Scientist: The target is the TilS substrate-binding domain-containing protein from Intrasporangiaceae: APAVRGRVWRRLLVAGGAPAGQLSARHTDACDRLVTDWHGQGPVHVPGPCLVRRREGRVHIEPHPRVE

The starting nanobody, numbered sequentially along the chain, is: QVQLQESGGGLVQAGGSLRLSCAASGNIAFIITAGWYRQAPGKERELVASITYGGSTNYADSVKGRFTISRDNAKNTVYLQMNSLKPEDTAVYYCAALILEIGVGRYFTLKISDYWGQGTQVTVSS

Folding the sequences together gives this model.
Amino acid sequence: APAVRGRVWRRLLVAGGAPAGQLSARHTDACDRLVTDWHGQGPVHVPGPCLVRRREGRVHIEPHPRVE
Amino acid sequence: QVQLQESGGGLVQAGGSLRLSCAASGNIAFIITAGWYRQAPGKERELVASITYGGSTNYADSVKGRFTISRDNAKNTVYLQMNSLKPEDTAVYYCAALILEIGVGRYFTLKISDYWGQGTQVTVSS
Repeated sequence: APAVRGRVWRRLLVAGGAPAGQLSARHTDACDRLVTDWHGQGPVHVPGPCLVRRREGRVHIEPHPRVE
Repeated sequence: QVQLQESGGGLVQAGGSLRLSCAASGNIAFIITAGWYRQAPGKERELVASITYGGSTNYADSVKGRFTISRDNAKNTVYLQMNSLKPEDTAVYYCAALILEIGVGRYFTLKISDYWGQGTQVTVSS
């Protein structure tokens, strides 16, 4: 259940550019809440850096613009 | 595209048991929530059982204690174990699920969509 979904989120985030060694349950739980506990919250910030956000029934995993 | 495929329906004598399965196929991240609905001739479709992403279940009063919904997240499959069947359980049973699906050709975009199966007939003879 939560462990299975967490592993799915980890795989998706790594595919989107997140370094596997810097991901924790905090990151995957926050992404999961975009789907399981939606209330209009802003993007989830994940190492990579990446942003994960929900808009109009879609969840986007986006590379975050680099900070100079 | 995601599809839901139901199986396990059929003819059974009152007091008997059946187990329905609903397998989701396609480009699926995971099933968020799922449920079984039924519709008897001349009646409205009604919710029979539901199960959340966390495994919490809910049942129609008419089936509590007799039916059990469960899910196997690794197989993207939802089950309905139906025990102590009664003639009034006769209906077409439909699986429905809210699914987080992976978009066509994209790893970075996921879509939240509802899907329904085609239905499977359950007939309980007296």

Colleague: All structures and binding effects here are computed predictions, not measurements.

Scientist: What do A29V, Y53Q and K111D do to the nanobody?

Colleague: They make a poorer predicted binder, so the starting sequence remains the template. Binder Y53 lies against target R5 and T36, hydrogen bonding to both. Aspartate at 111 could relieve repulsion with target R58, but no reliable pose emerges to test that or separate the mutations.

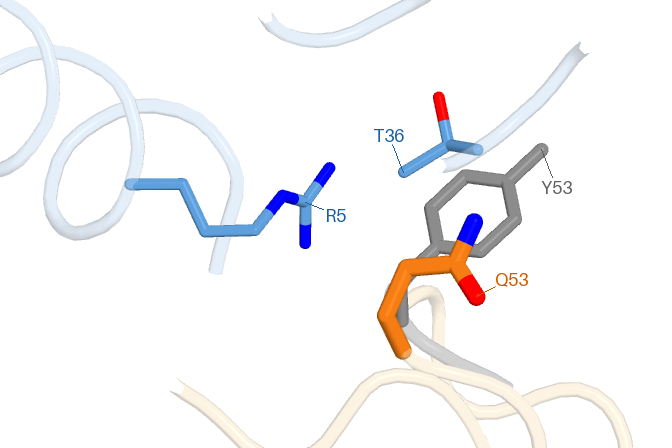
Y53Q beside target R5 and T36, with the old side chain gray, the new one orange and target residues blue. Only one of the repeated predictions is pictured each time, with dashes for its possible hydrogen bonds; the discussion ignores those that don't recur across predictions.

Scientist: How about F108L, K111R and S113A in CDR3?

Colleague: Predicted binding is improved, and this becomes the template. Leucine at 108 trades target A15 and G16 for L12, keeping its contact and backbone hydrogen bond with I61. Binder R111 now rests against target R58 despite their like charges, while 113 makes no lasting contact. No single mutation can take the credit.

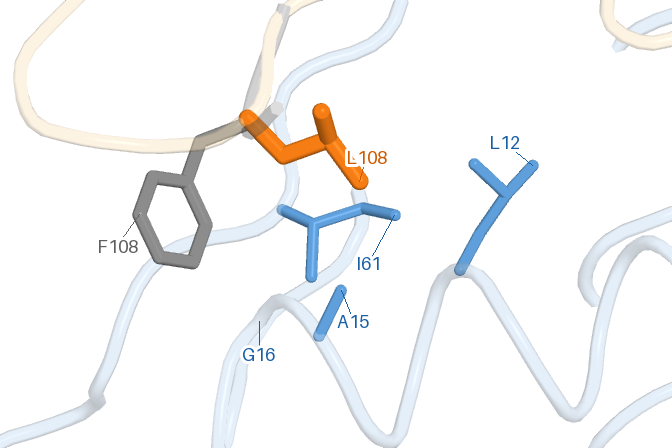
F108L with target L12, A15, G16 and I61.

Scientist: And L100I alone?

Colleague: It is predicted to be severely damaging. The template's L100, in CDR3, sits against target W9 and V35, and with isoleucine there is no dependable pose. Both are hydrophobic, so branching nearer the backbone probably spoils the fit.

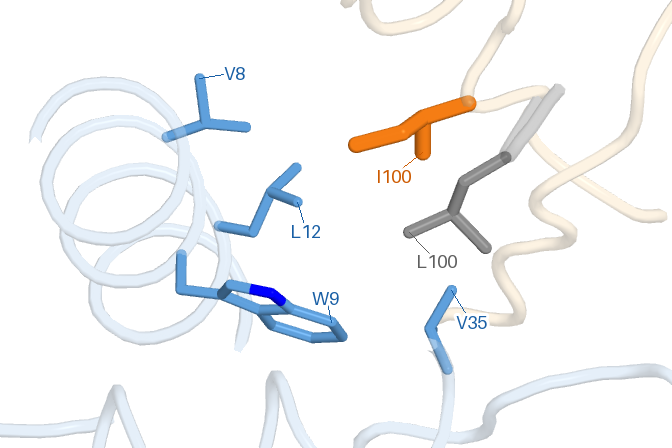
L100I with target V8, W9, L12 and V35.

Scientist: What about F30M with G54V?

Colleague: That design ranks far worse, with no trustworthy pose. Binder F30, in CDR1, covers target R5, V8, W9 and V35, whereas G54 only grazes R5. Losing the ring or the glycine's flexibility could be responsible.

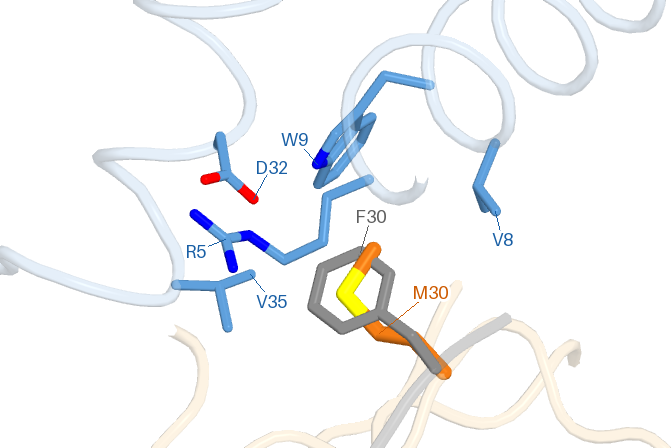
F30M with target R5, V8, W9, D32 and V35.

Scientist: What does Y53A do in CDR2?

Colleague: It is predicted to be beneficial and joins the template. Alanine keeps the backbone hydrogen bond to target R5 and still touches T36, losing the packing on R5 and the hydrogen bond to T36. The ring seems dispensable, though the contacts don't explain the gain.

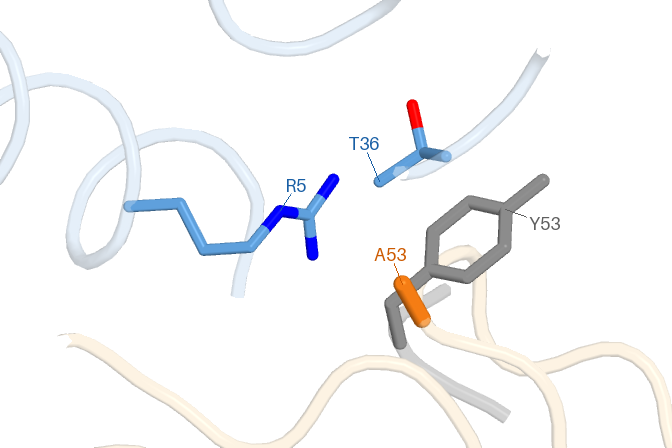
Y53A with target R5 and T36.

Scientist: And A29T with I112Y?

Colleague: Predicted binding is greatly reduced, and the pose is uncertain. Binder A29 only brushes target V8 and L12, but I112 nestles against V35, R54 and G57, with a backbone hydrogen bond to G57. Tyrosine may be too bulky there, though threonine could contribute.

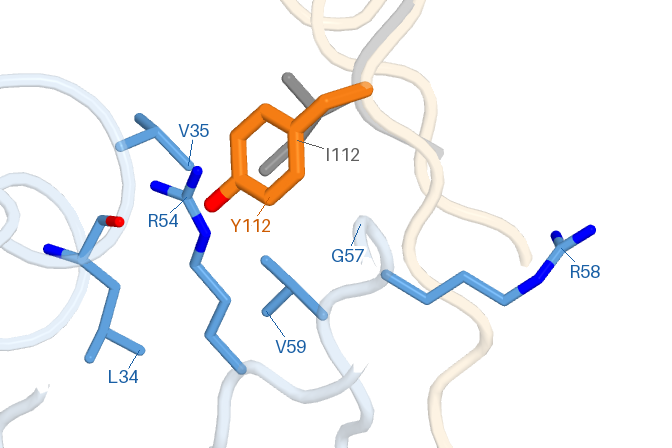
I112Y laid onto the earlier design's pose, with target L34, V35, R54, G57, R58 and V59.

Scientist: How do L98K and G103I fare?

Colleague: They give a better predicted binder, the new template. Position 98 has no stable target contact either way, I103 just reaches target R58, and binder Y107 gains contact with target P63. The benefit might come indirectly, through the shape of CDR3.

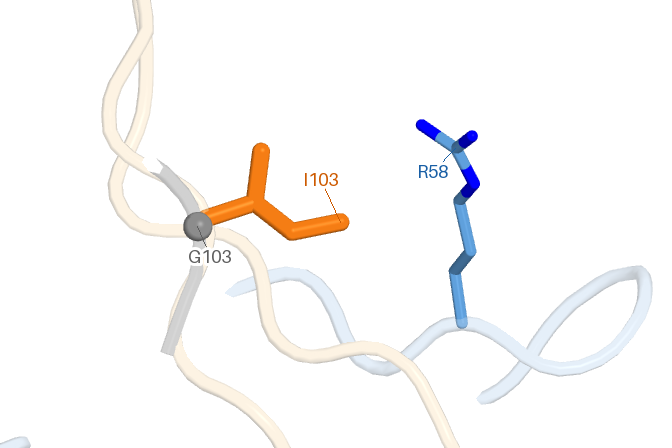
G103I beside target R58.

Scientist: What happens with F30L and L110I?

Colleague: The pair is predicted to be strongly deleterious. Leucine at 30 loses target W9 and V35. Isoleucine at 110 retains target L12 and the backbone bond to V59, but stops packing on W9 and V59. Binder L100 also loses W9, suggesting that this hydrophobic cluster loosens as a whole.

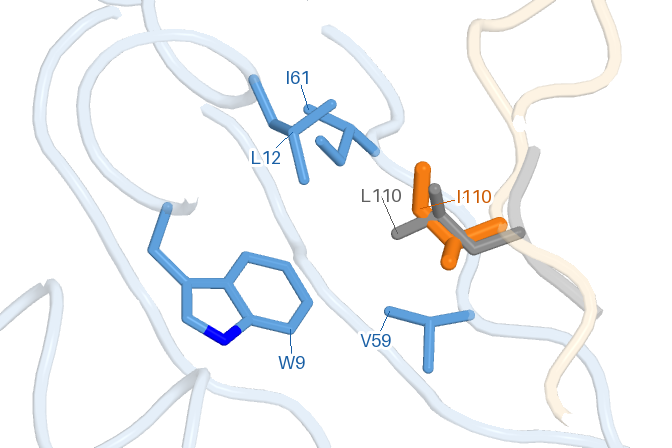
L110I with target W9, L12, V59 and I61.

Scientist: And F30Q with A53L?

Colleague: This is a much poorer predicted binder, without a reliable pose. Glutamine puts a polar group where the ring covers a largely hydrophobic patch, and leucine adds bulk where the binder's backbone bonds to target R5. Either might hurt.

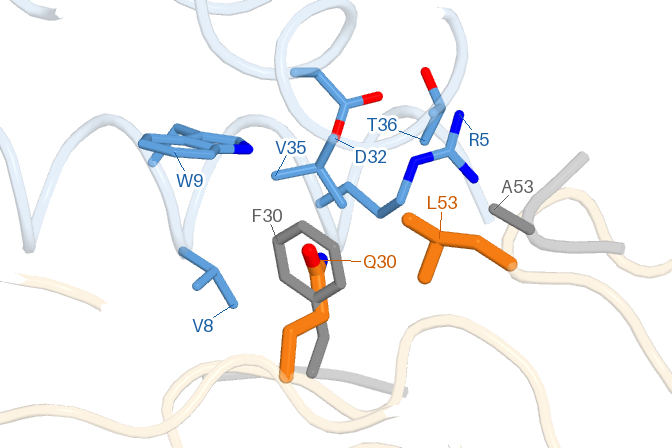
F30Q and A53L with target R5, V8, W9, D32, V35 and T36.

Scientist: What about I112H by itself?

Colleague: It ranks far worse. Histidine keeps the backbone bond to target G57 and adds hydrogen bonds to R54 and G57, but gives up packing on V35 and R54. The new polar contacts apparently cannot replace a hydrophobic fit.

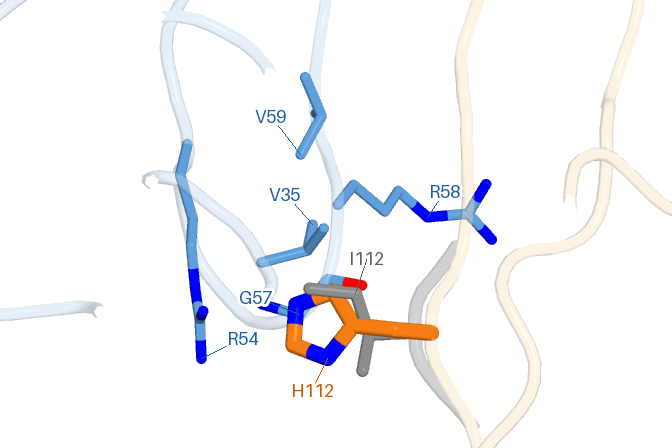
I112H with target V35, R54, G57, R58 and V59.

Scientist: How does A29L with T109I compare?

Colleague: Predicted binding is reduced. Binder L29 makes fuller contact with target V8 and L12, but binder I102 loses L12, perhaps through competition. Isoleucine at 109 still lies against target R58 and H60, yet cannot make threonine's hydrogen bond to H60.

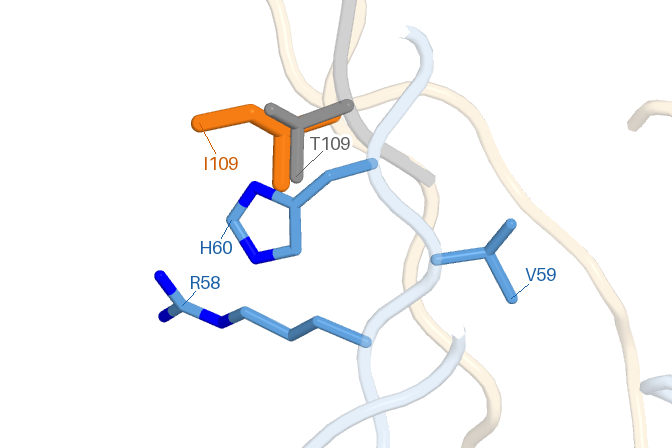
T109I with target R58, V59 and H60.

Scientist: And L100F with I112W?

Colleague: Together they are predicted to be highly damaging. Binder F100 adds target V59 to its contacts, but binder F30 loses W9 and V35. Tryptophan at 112 loses target V35 and the backbone bond to G57. The larger rings seem to crowd out existing contacts.

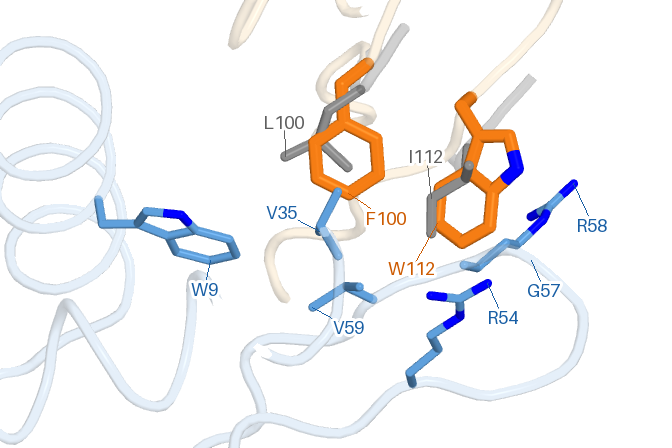
I112W and L100F with target W9, V35, R54, G57, R58 and V59.

Scientist: What do G55D and Y107R do?

Colleague: They are predicted to be advantageous, and the template takes both. Position 107 exchanges contact with target P63 for a salt bridge to E62, while D55 in CDR2 skims target A1. The charge pairing plausibly helps, although it isn't tested alone and binder R71 moves near the like-charged target R5.

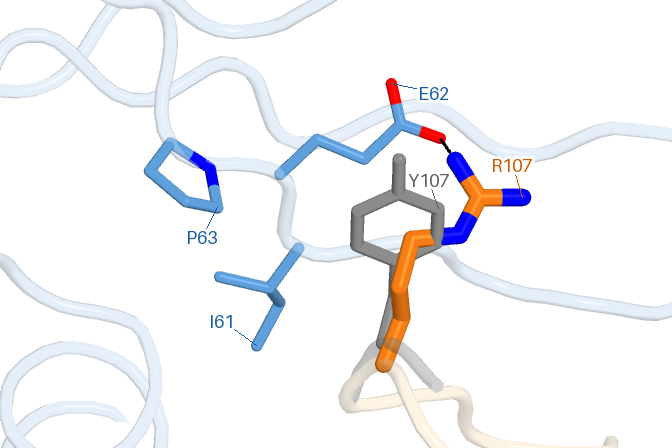
Y107R with target I61, E62 and P63.

Scientist: And F30L on its own?

Colleague: Predicted binding is sharply reduced. Leucine holds target R5 and V8 but misses W9 and V35. With nothing else mutated, this suggests that the site needs the ring's reach as well as its hydrophobicity.

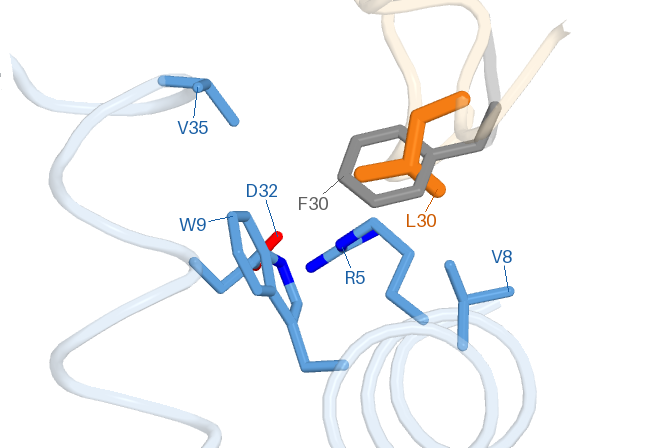
F30L with target R5, V8, W9, D32 and V35.

Scientist: How about A53V with L110I?

Colleague: The design ranks much worse. Valine adds packing on target R5 and isoleucine keeps leucine's partners, but binder L100 loses target W9 and framework N73 loses target A1. The mutated residues' own contacts don't explain the drop, so their neighbors may be displaced.

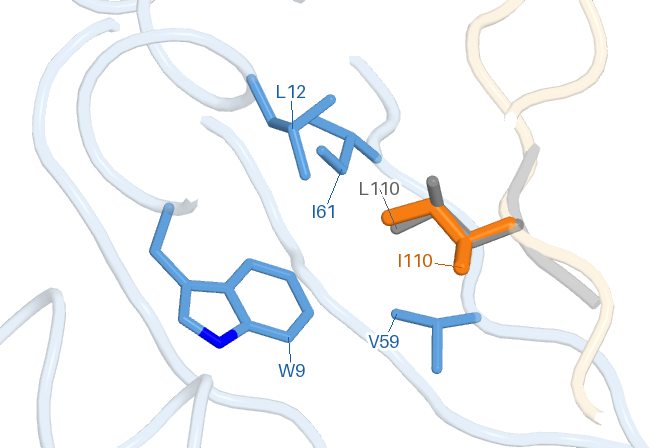
L110I with target W9, L12, V59 and I61.

Scientist: What about F30V with L108F?

Colleague: That makes a far poorer predicted binder. Valine retains only target R5, and phenylalanine at 108 swaps target L12 for G16. Binder L100 and I102 also lose target V35 and L12, respectively. Given F30L, I suspect the missing ring at 30, but both mutations may matter.

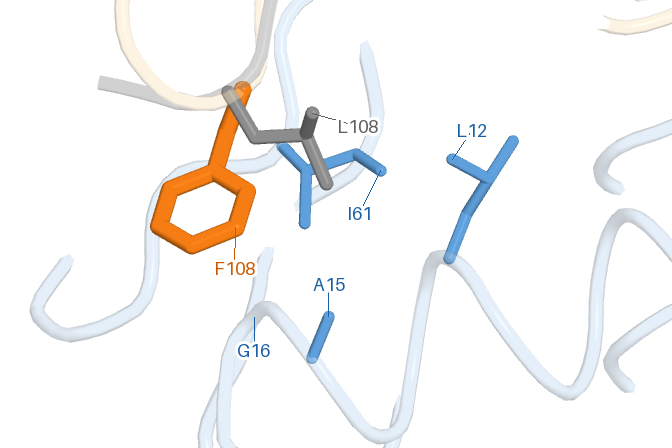
L108F with target L12, A15, G16 and I61.

Scientist: And A53L with T109Y?

Colleague: They are predicted to be very deleterious. Leucine packs against target R5 and T36 but loses the backbone bond to R5. Tyrosine lies on target R58 and H60 without bonding to H60, and binder L108 loses its backbone bond to target I61. The added bulk appears to cost hydrogen bonds.

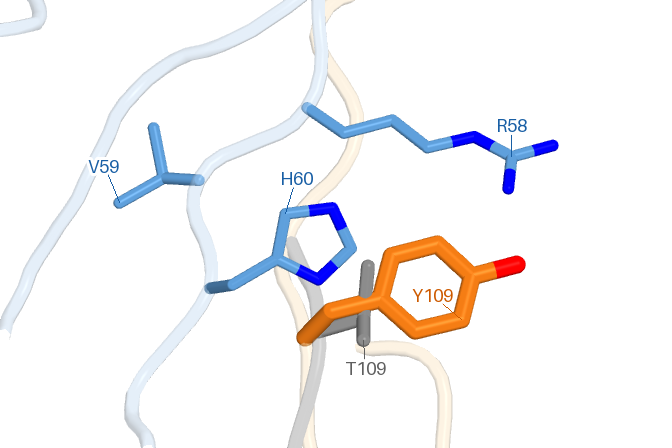
T109Y with target R58, V59 and H60.

Scientist: What comes of F30V, I103W and T109I?

Colleague: They rank far worse, and the nanobody adopts a different pose. Binder V30 lands on target G16 and I61, W103 meets target R58, and I109 has no consistent contact. This suggests the original anchoring is lost.

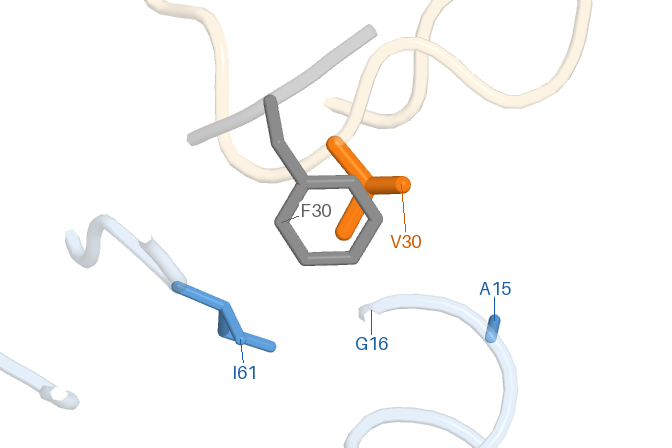
F30V with the old binder laid onto the new pose, beside target A15, G16 and I61.

Scientist: And L110I with I112A?

Colleague: Predicted binding is much reduced. Isoleucine at 110 keeps its partners and adds target I61, but alanine at 112 loses target V35, R54 and the backbone bond to G57. That end of the binder's strand probably loses its anchor, though L110I may contribute.

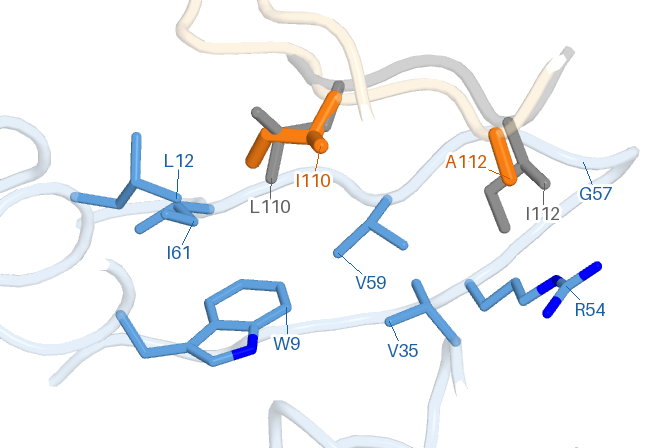
L110I and I112A with target W9, L12, V35, R54, G57, V59 and I61.

Scientist: Which design is best overall?

Colleague: The template carrying Y53A, G55D, L98K, G103I, Y107R, F108L, K111R and S113A. It is a far better predicted binder than the start, with a confidently modelled interface: QVQLQESGGGLVQAGGSLRLSCAASGNIAFIITAGWYRQAPGKERELVASITAGDSTNYADSVKGRFTISRDNAKNTVYLQMNSLKPEDTAVYYCAAKILEIIVGRRLTLRIADYWGQGTQVTVSS

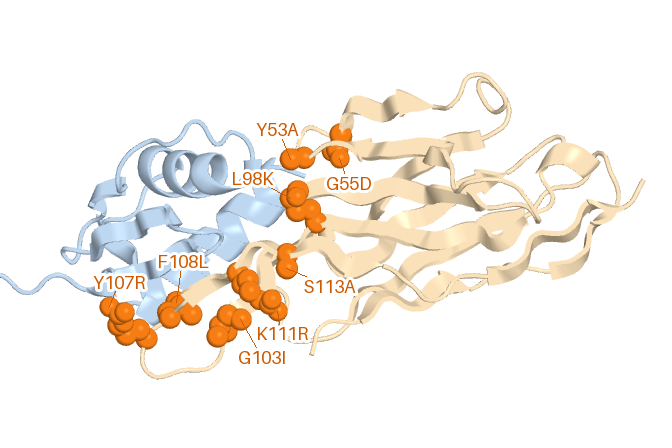
The whole final complex, with the target pale blue, the binder pale orange and side chains that differ from the start as orange spheres.

Scientist: So what does this target want from a binder?

Colleague: The predictions favor closely fitted hydrophobic side chains on its helices: binder F30 across target R5, V8, W9 and V35, binder L100 against target W9 and V35, and binder I32 and I102 alongside. They also favor a CDR3 strand whose L108, L110 and I112 make backbone hydrogen bonds to target I61, V59 and G57 while their side chains cover hydrophobic surface. Single mutations support F30, L100 and I112 most directly, along with a small alanine at 53.

At the edge, the favored design pairs binder R107 with target E62 and binder T109 with target H60, though neither is tested alone. The predictions argue against replacing the ring at 30, isoleucine at 100 and histidine at 112. Less directly, they discourage isoleucine at 110, resizing 112, and enlarging 29, 53 or 109. Extra contacts seem to offer little when they disturb the existing fit.